# Changing a minibinder against a DUF2442 protein

The target is a DUF2442 domain-containing protein from Spirosomataceae, and the sequence shown may be just one domain of it.

Target sequence: MTFPAITSVGGLGKYKLYITFADGVEGEVDLKHLADRGVFKIWEEQDIFDKVYIDPDTKSIAWNEQIDLCPDTFYLELRKMTFQEWQQQTNSYAYH

Starting minibinder, 87 residues: QKLTRKERREIARELFRNPEAFGRFASEIGDDGRAQEIKEAFFAQYADVIFDEAKAEEIVARVSALDPELGRRAALFLKAAREFFRQ

Predicted complex (target, then binder):
Amino acid sequence: MTFPAITSVGGLGKYKLYITFADGVEGEVDLKHLADRGVFKIWEEQDIFDKVYIDPDTKSIAWNEQIDLCPDTFYLELRKMTFQEWQQQTNSYAYH
Amino acid sequence: QKLTRKERREIARELFRNPEAFGRFASEIGDDGRAQEIKEAFFAQYADVIFDEAKAEEIVARVSALDPELGRRAALFLKAAREFFRQ
């Protein structure tokens, strides 16, 4: 069971990203709740939040070699699902 | 013998996707360097889960459905993750 691949990511300022996935899911996610925590403080300190990219090796949402986020949870957020709900929906279709 | 950056992230993603693997990993008492690398990769890549109570609780619920003891360990693991970011 695999999530759709991330196809693009861009910064919208104010710690928001716009993300697109291979199945056509797309939307805005808000990362403000991370901005004052640990390694993510670098977003403000070095003004790099909007320099986000897709890491070609890991397919993660990245700002540098040390700071990245997995896109799977954002896919679920945009689908408005828990992982269990998404998995059950996918299995239900395959079952039927 | 260190895991590559890619290997650490792949293992961390398996932990997110597989409640049995997550529960067993969260229950490890060991603190060898490989386990620490995987733990740190999970904390970094899934920080948005760690700091979202509903998302964190969903992981705990998945693990608890397999084994309530593993679920309790998973909850402690995620609580400890929040302290990782206080540094």

The site on the target includes an acidic stretch (Asp55, Glu65, Asp68), a region around Leu34, Arg37 and Phe40, and a largely helical run from Cys70 to Gln84. All structures and binding effects here are computed estimates that no experiment has tested.

Each variant is compared with the baseline, the best design so far. Changes are always in the binder.

## Gln45→Trp and Arg62→Val

What do hydrophobic side chains do at these positions in helices 3 and 4?

Result: Predicted binding is reduced. Trp45 keeps the backbone hydrogen bond to target Cys70 and adds packing on Ser60, Asp68 and Leu69, while Val62 still meets target Phe83. However, binder Arg9 and Arg13 lose contacts with target Asp68 and Thr58, so the bulky ring may crowd helix 1.

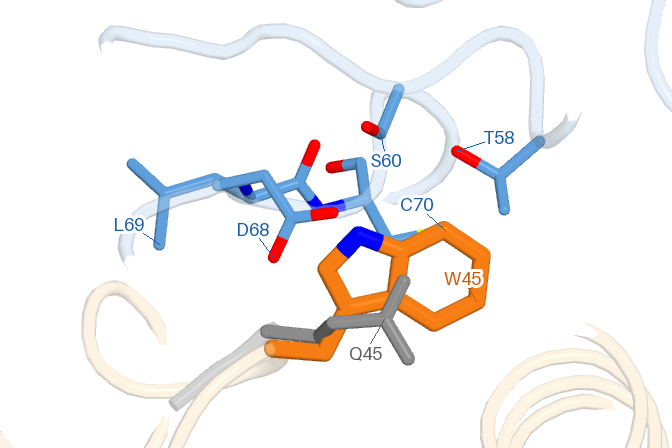
Gln45→Trp near target Ser60, Asp68 and Cys70, with the old side chain gray, the new one orange and target residues blue. Throughout, dashed lines are the polar contacts of just the one model drawn; only those that persist from model to model count as bonds in the text.

## Glu58→Ala and Arg62→Ala

What happens when these helix 4 side chains are trimmed?

Result: The variant is far less likely to bind, by the model, which cannot place it reliably. Glu58 touches target Thr82 and hydrogen-bonds to the Gln84 backbone, and Arg62 lies against target Phe83. Alanine is probably too short for these roles.

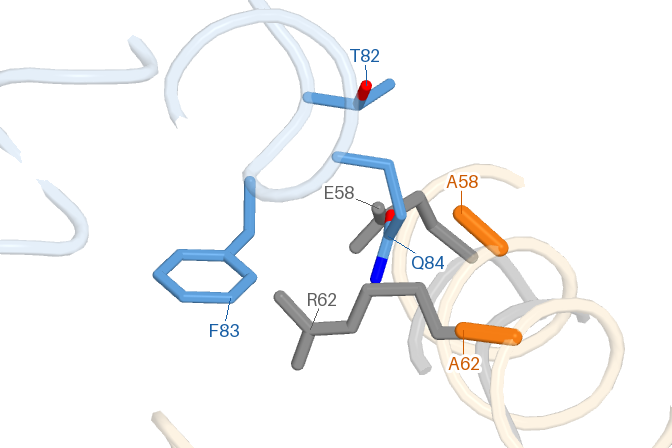
Glu58→Ala and Arg62→Ala beside target Thr82, Phe83 and Gln84.

## Arg9→Gly, Gln45→Glu and Tyr46→Trp

How does this combination in helices 1 and 3 fare?

Result: The predicted effect is strongly negative, and the binding mode becomes uncertain. Glycine gives up Arg9's salt bridge to target Asp68 and may loosen the helix. Glu45 brings negative charge near that same aspartate, and Trp46 enlarges a ring resting on target Cys70. Any of these could contribute.

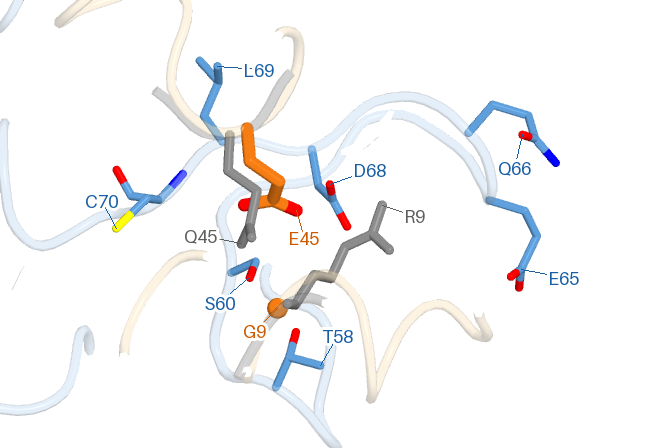
Gln45→Glu and Arg9→Gly near target Thr58, Asp68 and Cys70.

## Arg5→Ala and Lys6→Asp

What follows from making helix 1 less positive?

Result: The variant scores far below the baseline, with no dependable modeled complex. Alanine cannot form Arg5's salt bridges to target Asp55, Glu65 and Asp68. Lys6 only grazes target Asp57, but an aspartate there may be repelled.

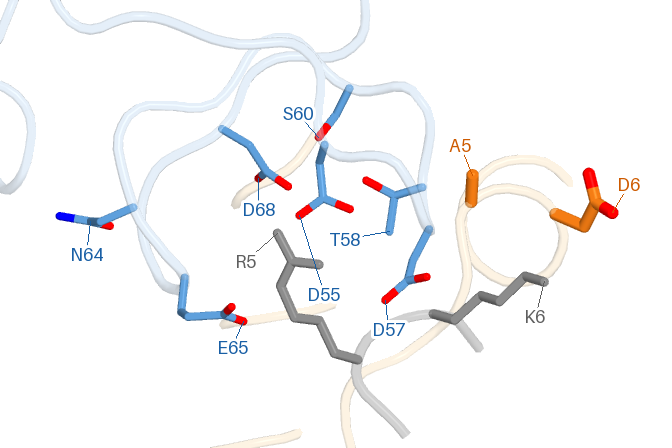
Arg5→Ala and Lys6→Asp overlaid on the baseline's pose, near target Asp55, Asp57, Glu65 and Asp68.

## Arg9→Asn and Glu58→Asp

What do shorter polar side chains do in helices 1 and 4?

Result: Predicted binding is improved, and both changes enter the baseline. Asn9 stays against target Thr58 and replaces the salt bridge to Asp68 with a hydrogen bond. Binder Asp58 bonds to the backbone of target Phe83 instead of Gln84. Binder Arg5 now packs on target Asp55, perhaps because a smaller neighbor lets it settle.

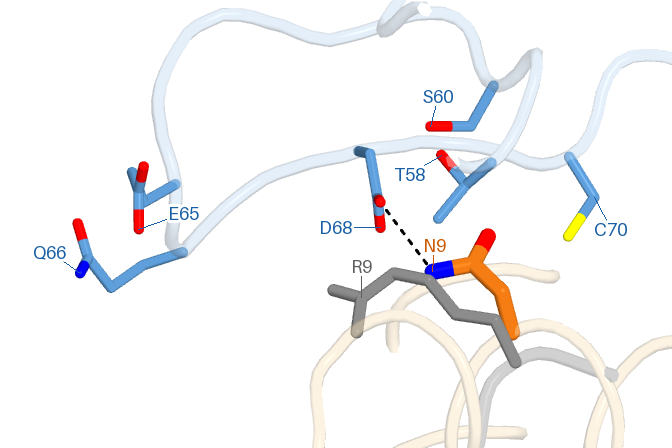
Arg9→Asn beside target Thr58 and Asp68.

## Arg13→Tyr and Arg17→Glu

What is the effect of replacing these helix 1 arginines?

Result: The variant is predicted to bind far worse, and its position on the target is unresolved. Arg13 hydrogen-bonds to the backbone of target Thr58 and Lys59, which a rigid tyrosine may not reproduce. Arg17 pairs with target Asp72, so glutamate likely turns attraction into repulsion.

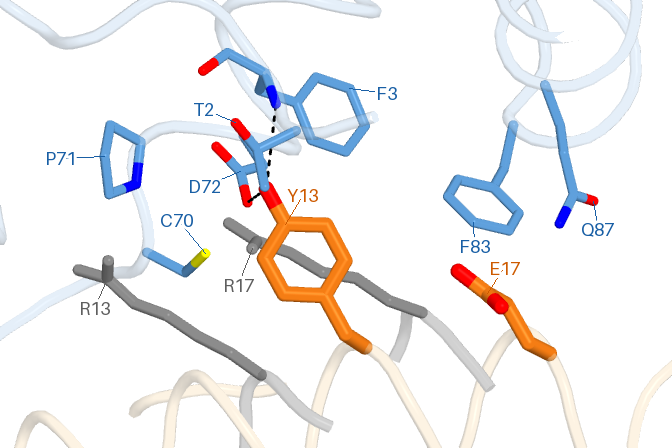
Arg13→Tyr and Arg17→Glu near target Phe3, Cys70 and Asp72.

## Asn9→Arg, Tyr46→Phe and Ile50→Gly

How does arginine at position 9 fare alongside these helix 3 changes?

Result: Predicted binding is sharply reduced, with no trustworthy placement. Asn9's hydrogen bond to target Asp68 is given up, and phenylalanine lacks the hydroxyl Tyr46 can offer target Asp72. Ile50 makes no lasting target contact, but glycine there could destabilize the helix.

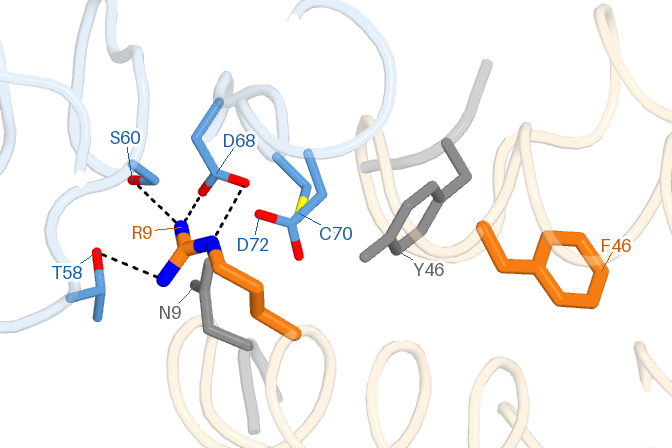
Asn9→Arg and Tyr46→Phe near target Asp68, Cys70 and Asp72.

## Phe16→Met and Asp58→Phe

What comes of removing a ring from helix 1 and adding one to helix 4?

Result: The variant scores far below the baseline, and the model settles on no clear arrangement. Flexible methionine may cover target Asp72 and Leu76 less well than Phe16 does. Phenylalanine's side chain cannot reproduce Asp58's hydrogen bond to the target Phe83 backbone.

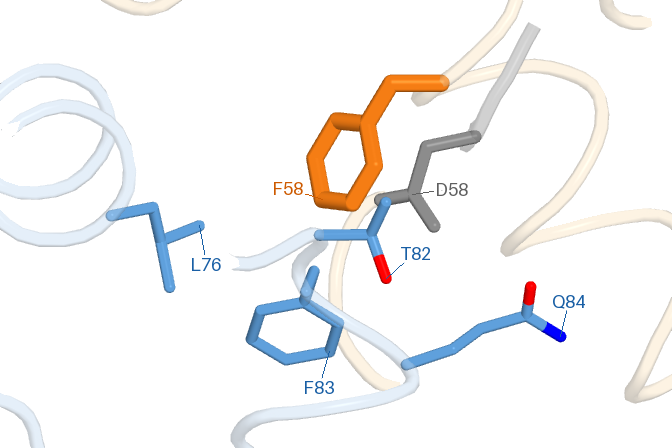
Asp58→Phe overlaid on the baseline's pose, beside target Thr82, Phe83 and Gln84.

## Ala44→Thr and Lys55→Tyr

How do hydroxyl-bearing side chains fare here in helices 3 and 4?

Result: The predicted effect is strongly negative, leaving the pose in doubt. Ala44 only brushes target Phe40, Asp68 and Leu69, whereas Lys55 forms a salt bridge with target Glu77. Losing that charge pair is a plausible cause, though threonine also suits helices less than alanine.

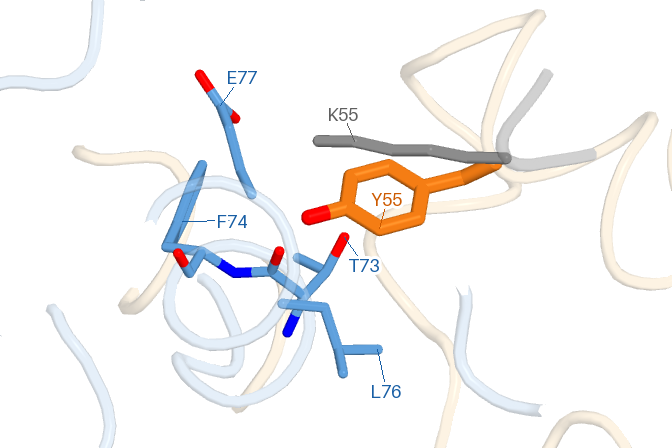
Lys55→Tyr overlaid on the baseline's pose, near target Thr73 and Glu77.

## Arg5→His and Phe51→Gln

What happens with histidine in helix 1 and glutamine in helix 3?

Result: Binding is far less likely, by the model. The shorter, mostly neutral His5 hydrogen-bonds to target Asp68 and the Glu65 backbone, but Arg5's salt bridges to Asp55 and Asp68 are gone. Gln51 only skims target Leu34 and Arg37, where Phe51 packs. Both sites lose contact, so the cost cannot be assigned to either alone.

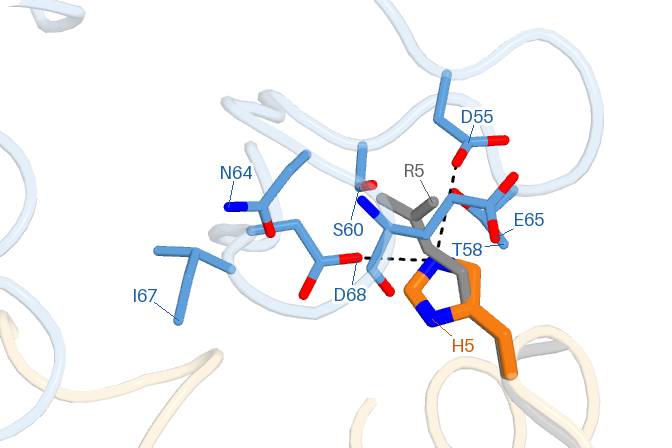
Arg5→His near target Asp55, Glu65 and Asp68.

## Ala44→Glu, Asp58→Glu and Ala65→Glu

What do these glutamates in helices 3 and 4 do?

Result: Predicted binding is essentially unchanged, and the baseline stays. Glu44 reaches target Val39, Glu58 bonds to the backbone of target Phe83 and Gln84, and the binder's new Glu65 bonds to target Gln84. The added contacts may only repay the cost of drawing charged groups out of water.

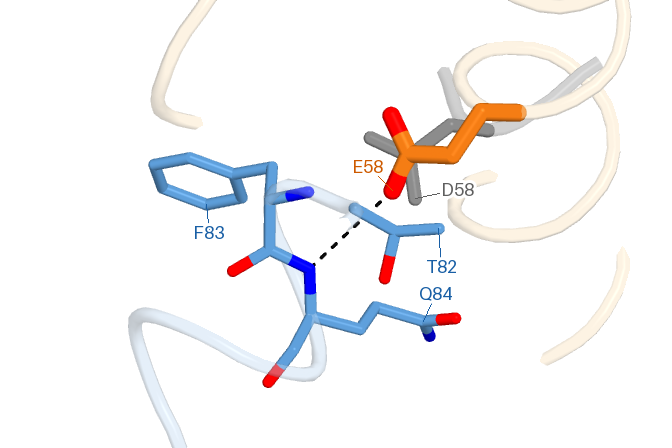
Asp58→Glu beside target Thr82, Phe83 and Gln84.

## Ala44→Ile and Ile50→Val

How does shifting hydrophobic bulk within helix 3 turn out?

Result: The variant is predicted to bind better and becomes the baseline. Ile44 packs on target Val39, a nonpolar match beyond alanine's reach, while position 50 still has no steady target contact. That packing plausibly explains the gain, although the changes are not separated. It comes despite binder Tyr46 losing touch with target Asp72 and binder Arg82 approaching the like-charged target Arg37.

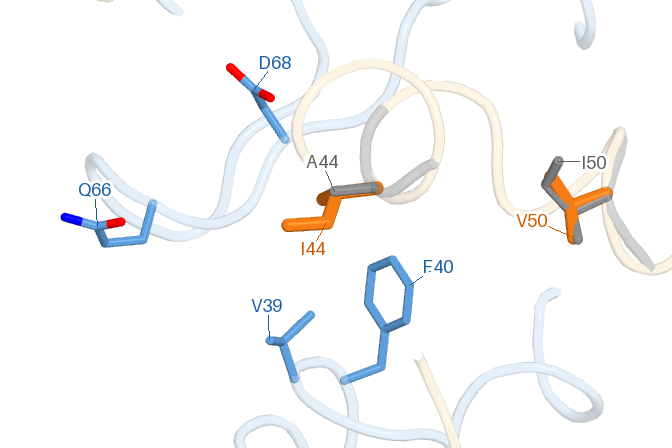
Ala44→Ile and Ile50→Val, with target Val39 and Phe40.

## Asn9→Arg, Ala26→Leu and Ile44→Glu

What is the effect of these changes across helices 1 to 3?

Result: Predicted binding is greatly reduced. Arg9 regains its salt bridge to target Asp68, but binder Arg5 stops packing on target Asp55. Glu44 only brushes target Val39, and Leu26 makes no lasting target contact. Glu44 was tolerated earlier in place of alanine, but here it removes isoleucine's packing, which may add to the cost.

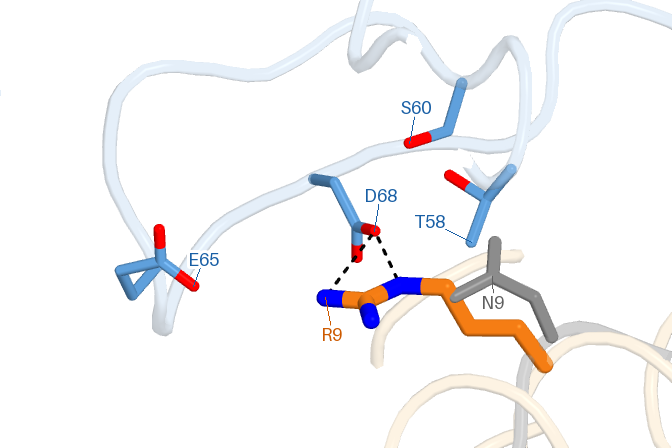
Asn9→Arg near target Thr58, Glu65 and Asp68.

## Tyr46→His, Phe51→Gln and Arg86→Glu

What follows from these polar replacements in helices 3 and 5?

Result: The variant scores above the baseline in the model, and all three changes carry forward. His46 keeps the packing on target Cys70 but leaves Thr73. Gln51 trades packing on target Leu34 and Arg37 for a hydrogen bond to Arg37. Glu86 has no steady target contact, yet binder Arg82 no longer sits near target Arg37, possibly easing repulsion. Gln51's presence here suggests that His5 was the main liability in their earlier pairing.

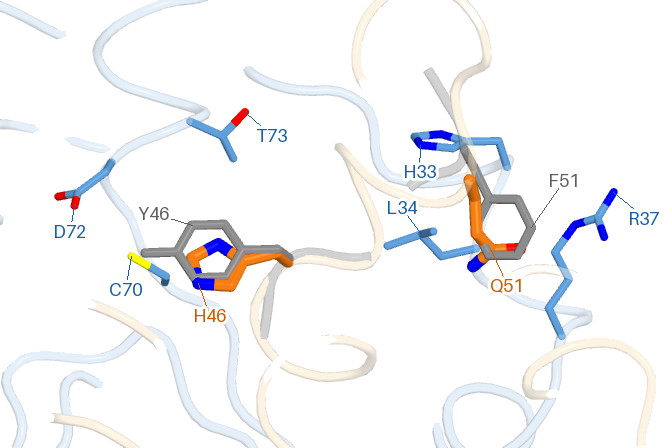
Phe51→Gln and Tyr46→His near target Leu34, Arg37 and Cys70.

## Asn9→Arg and Ala47→Pro

How does arginine in helix 1 combine with proline in helix 3?

Result: The variant is predicted to bind far worse. Arg9 forms salt bridges with target Asp55 and Asp68, while binder Arg5 loses its own bridge to Asp68, suggesting that the arginines compete. Pro47 keeps alanine's contacts with target Leu34 and Phe40 and adds Leu69, but may strain the helix.

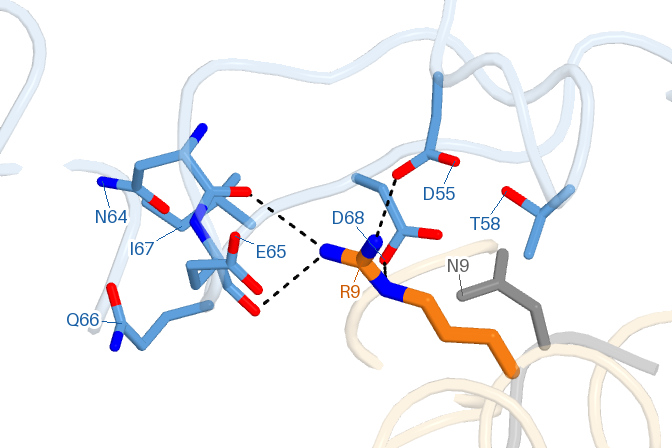
Asn9→Arg near target Asp55, Asn64, Glu65 and Asp68.

## Asn9→Arg and Gln45→Ser

What happens when position 9 grows and position 45 shrinks?

Result: The predicted effect is negative. Arg9 pairs with target Asp68, and binder Arg5 again loses its packing on target Asp55. Ser45 preserves the backbone bond to target Cys70 but lacks glutamine's packing on Asp68. Restoring this salt bridge does not appear to make up for those losses.

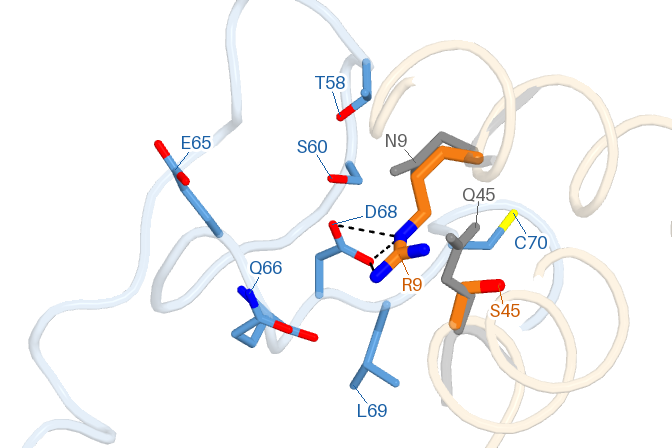
Asn9→Arg and Gln45→Ser near target Gln66, Asp68 and Cys70.

## Ser27→Glu, Gln45→Ser and Phe85→Leu

How do these changes in helices 2, 3 and 5 fare?

Result: Predicted binding is much reduced. Leu85 keeps the backbone bond to target Gly38 but loses the ring's packing on Arg37 and Phe40, and binder Gln51 releases target Arg37. Ser45 again leaves target Asp68, and Glu27 has no steady target contact. The aromatic ring probably matters, though it is not tested alone.

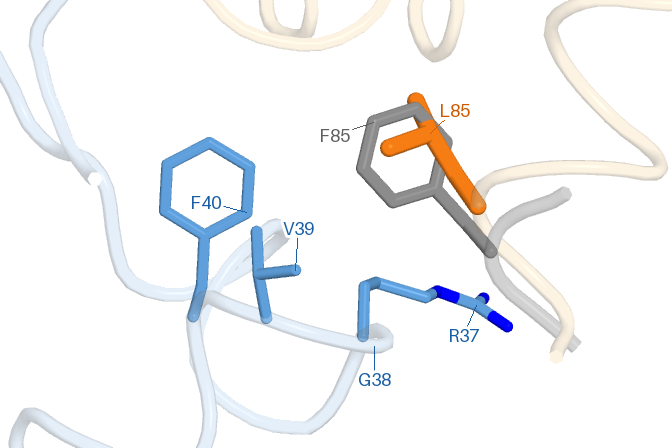
Phe85→Leu beside target Arg37, Gly38 and Phe40.

## Lys2→Arg and Ala47→Pro

What does proline in helix 3 do alongside a swap near the N-terminus?

Result: The variant is far less likely to bind, by the model. Lys2→Arg keeps the charge and makes no lasting target contact, so proline is the likelier cause. Pro47 again adds target Leu69 to its contacts, but binder Ile44 and Gln45 lose their packing on target Val39 and Asp68. Proline lacks a backbone NH and may distort this part of the helix.

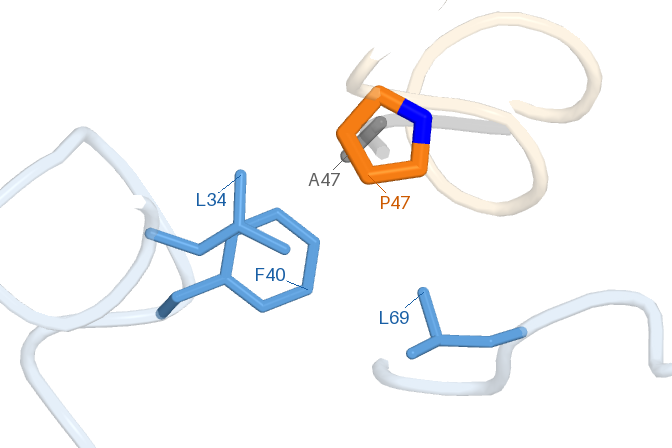
Ala47→Pro beside target Leu34, Phe40 and Leu69.

## The final design

The best design carries Arg9→Asn, Ala44→Ile, Tyr46→His, Ile50→Val, Phe51→Gln, Glu58→Asp and Arg86→Glu. It is predicted to bind far better than the start, with a confidently modeled interface.

Final sequence: QKLTRKERNEIARELFRNPEAFGRFASEIGDDGRAQEIKEAFFIQHADVVQDEAKAEDIVARVSALDPELGRRAALFLKAAREFFEQ

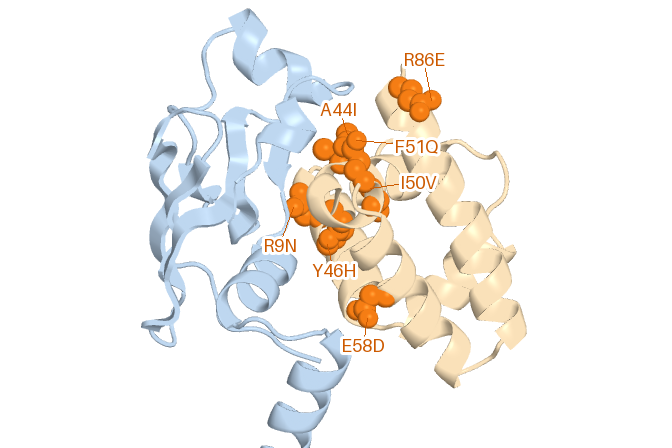
The final complex, with the target pale blue, the binder pale orange and side chains that differ from the start as orange spheres.

## What this target wants from a binder

Every variant combines changes, so preferences at single positions are inferences. The predictions favor long, positive side chains facing the target's acids: binder Arg5 at Asp55 and Asp68, Arg17 at Asp72, and Lys55 at Glu77. Binder Arg13 adds a hydrogen bond to the target backbone. At position 9, they favor a short, neutral asparagine that seems to leave room for Arg5.

On helix 3, they favor hydrophobic Ile44 against target Val39 and small Ala47 against target Leu34 and Phe40. Binder Gln45 and His46 lie along target Cys70, and Gln51 offers a hydrogen bond to target Arg37. Elsewhere, they favor aromatic binder Phe16 and Phe85 against target Leu76 and Phe40 respectively, Arg62 against target Phe83, and either aspartate or glutamate at binder position 58.

The predictions disfavor proline at 47, a return to arginine at 9, glycine in the helices, and removing or reversing the charges that pair with the target's acids. Extra contacts alone do not reliably improve predicted binding, especially when neighboring residues lose theirs.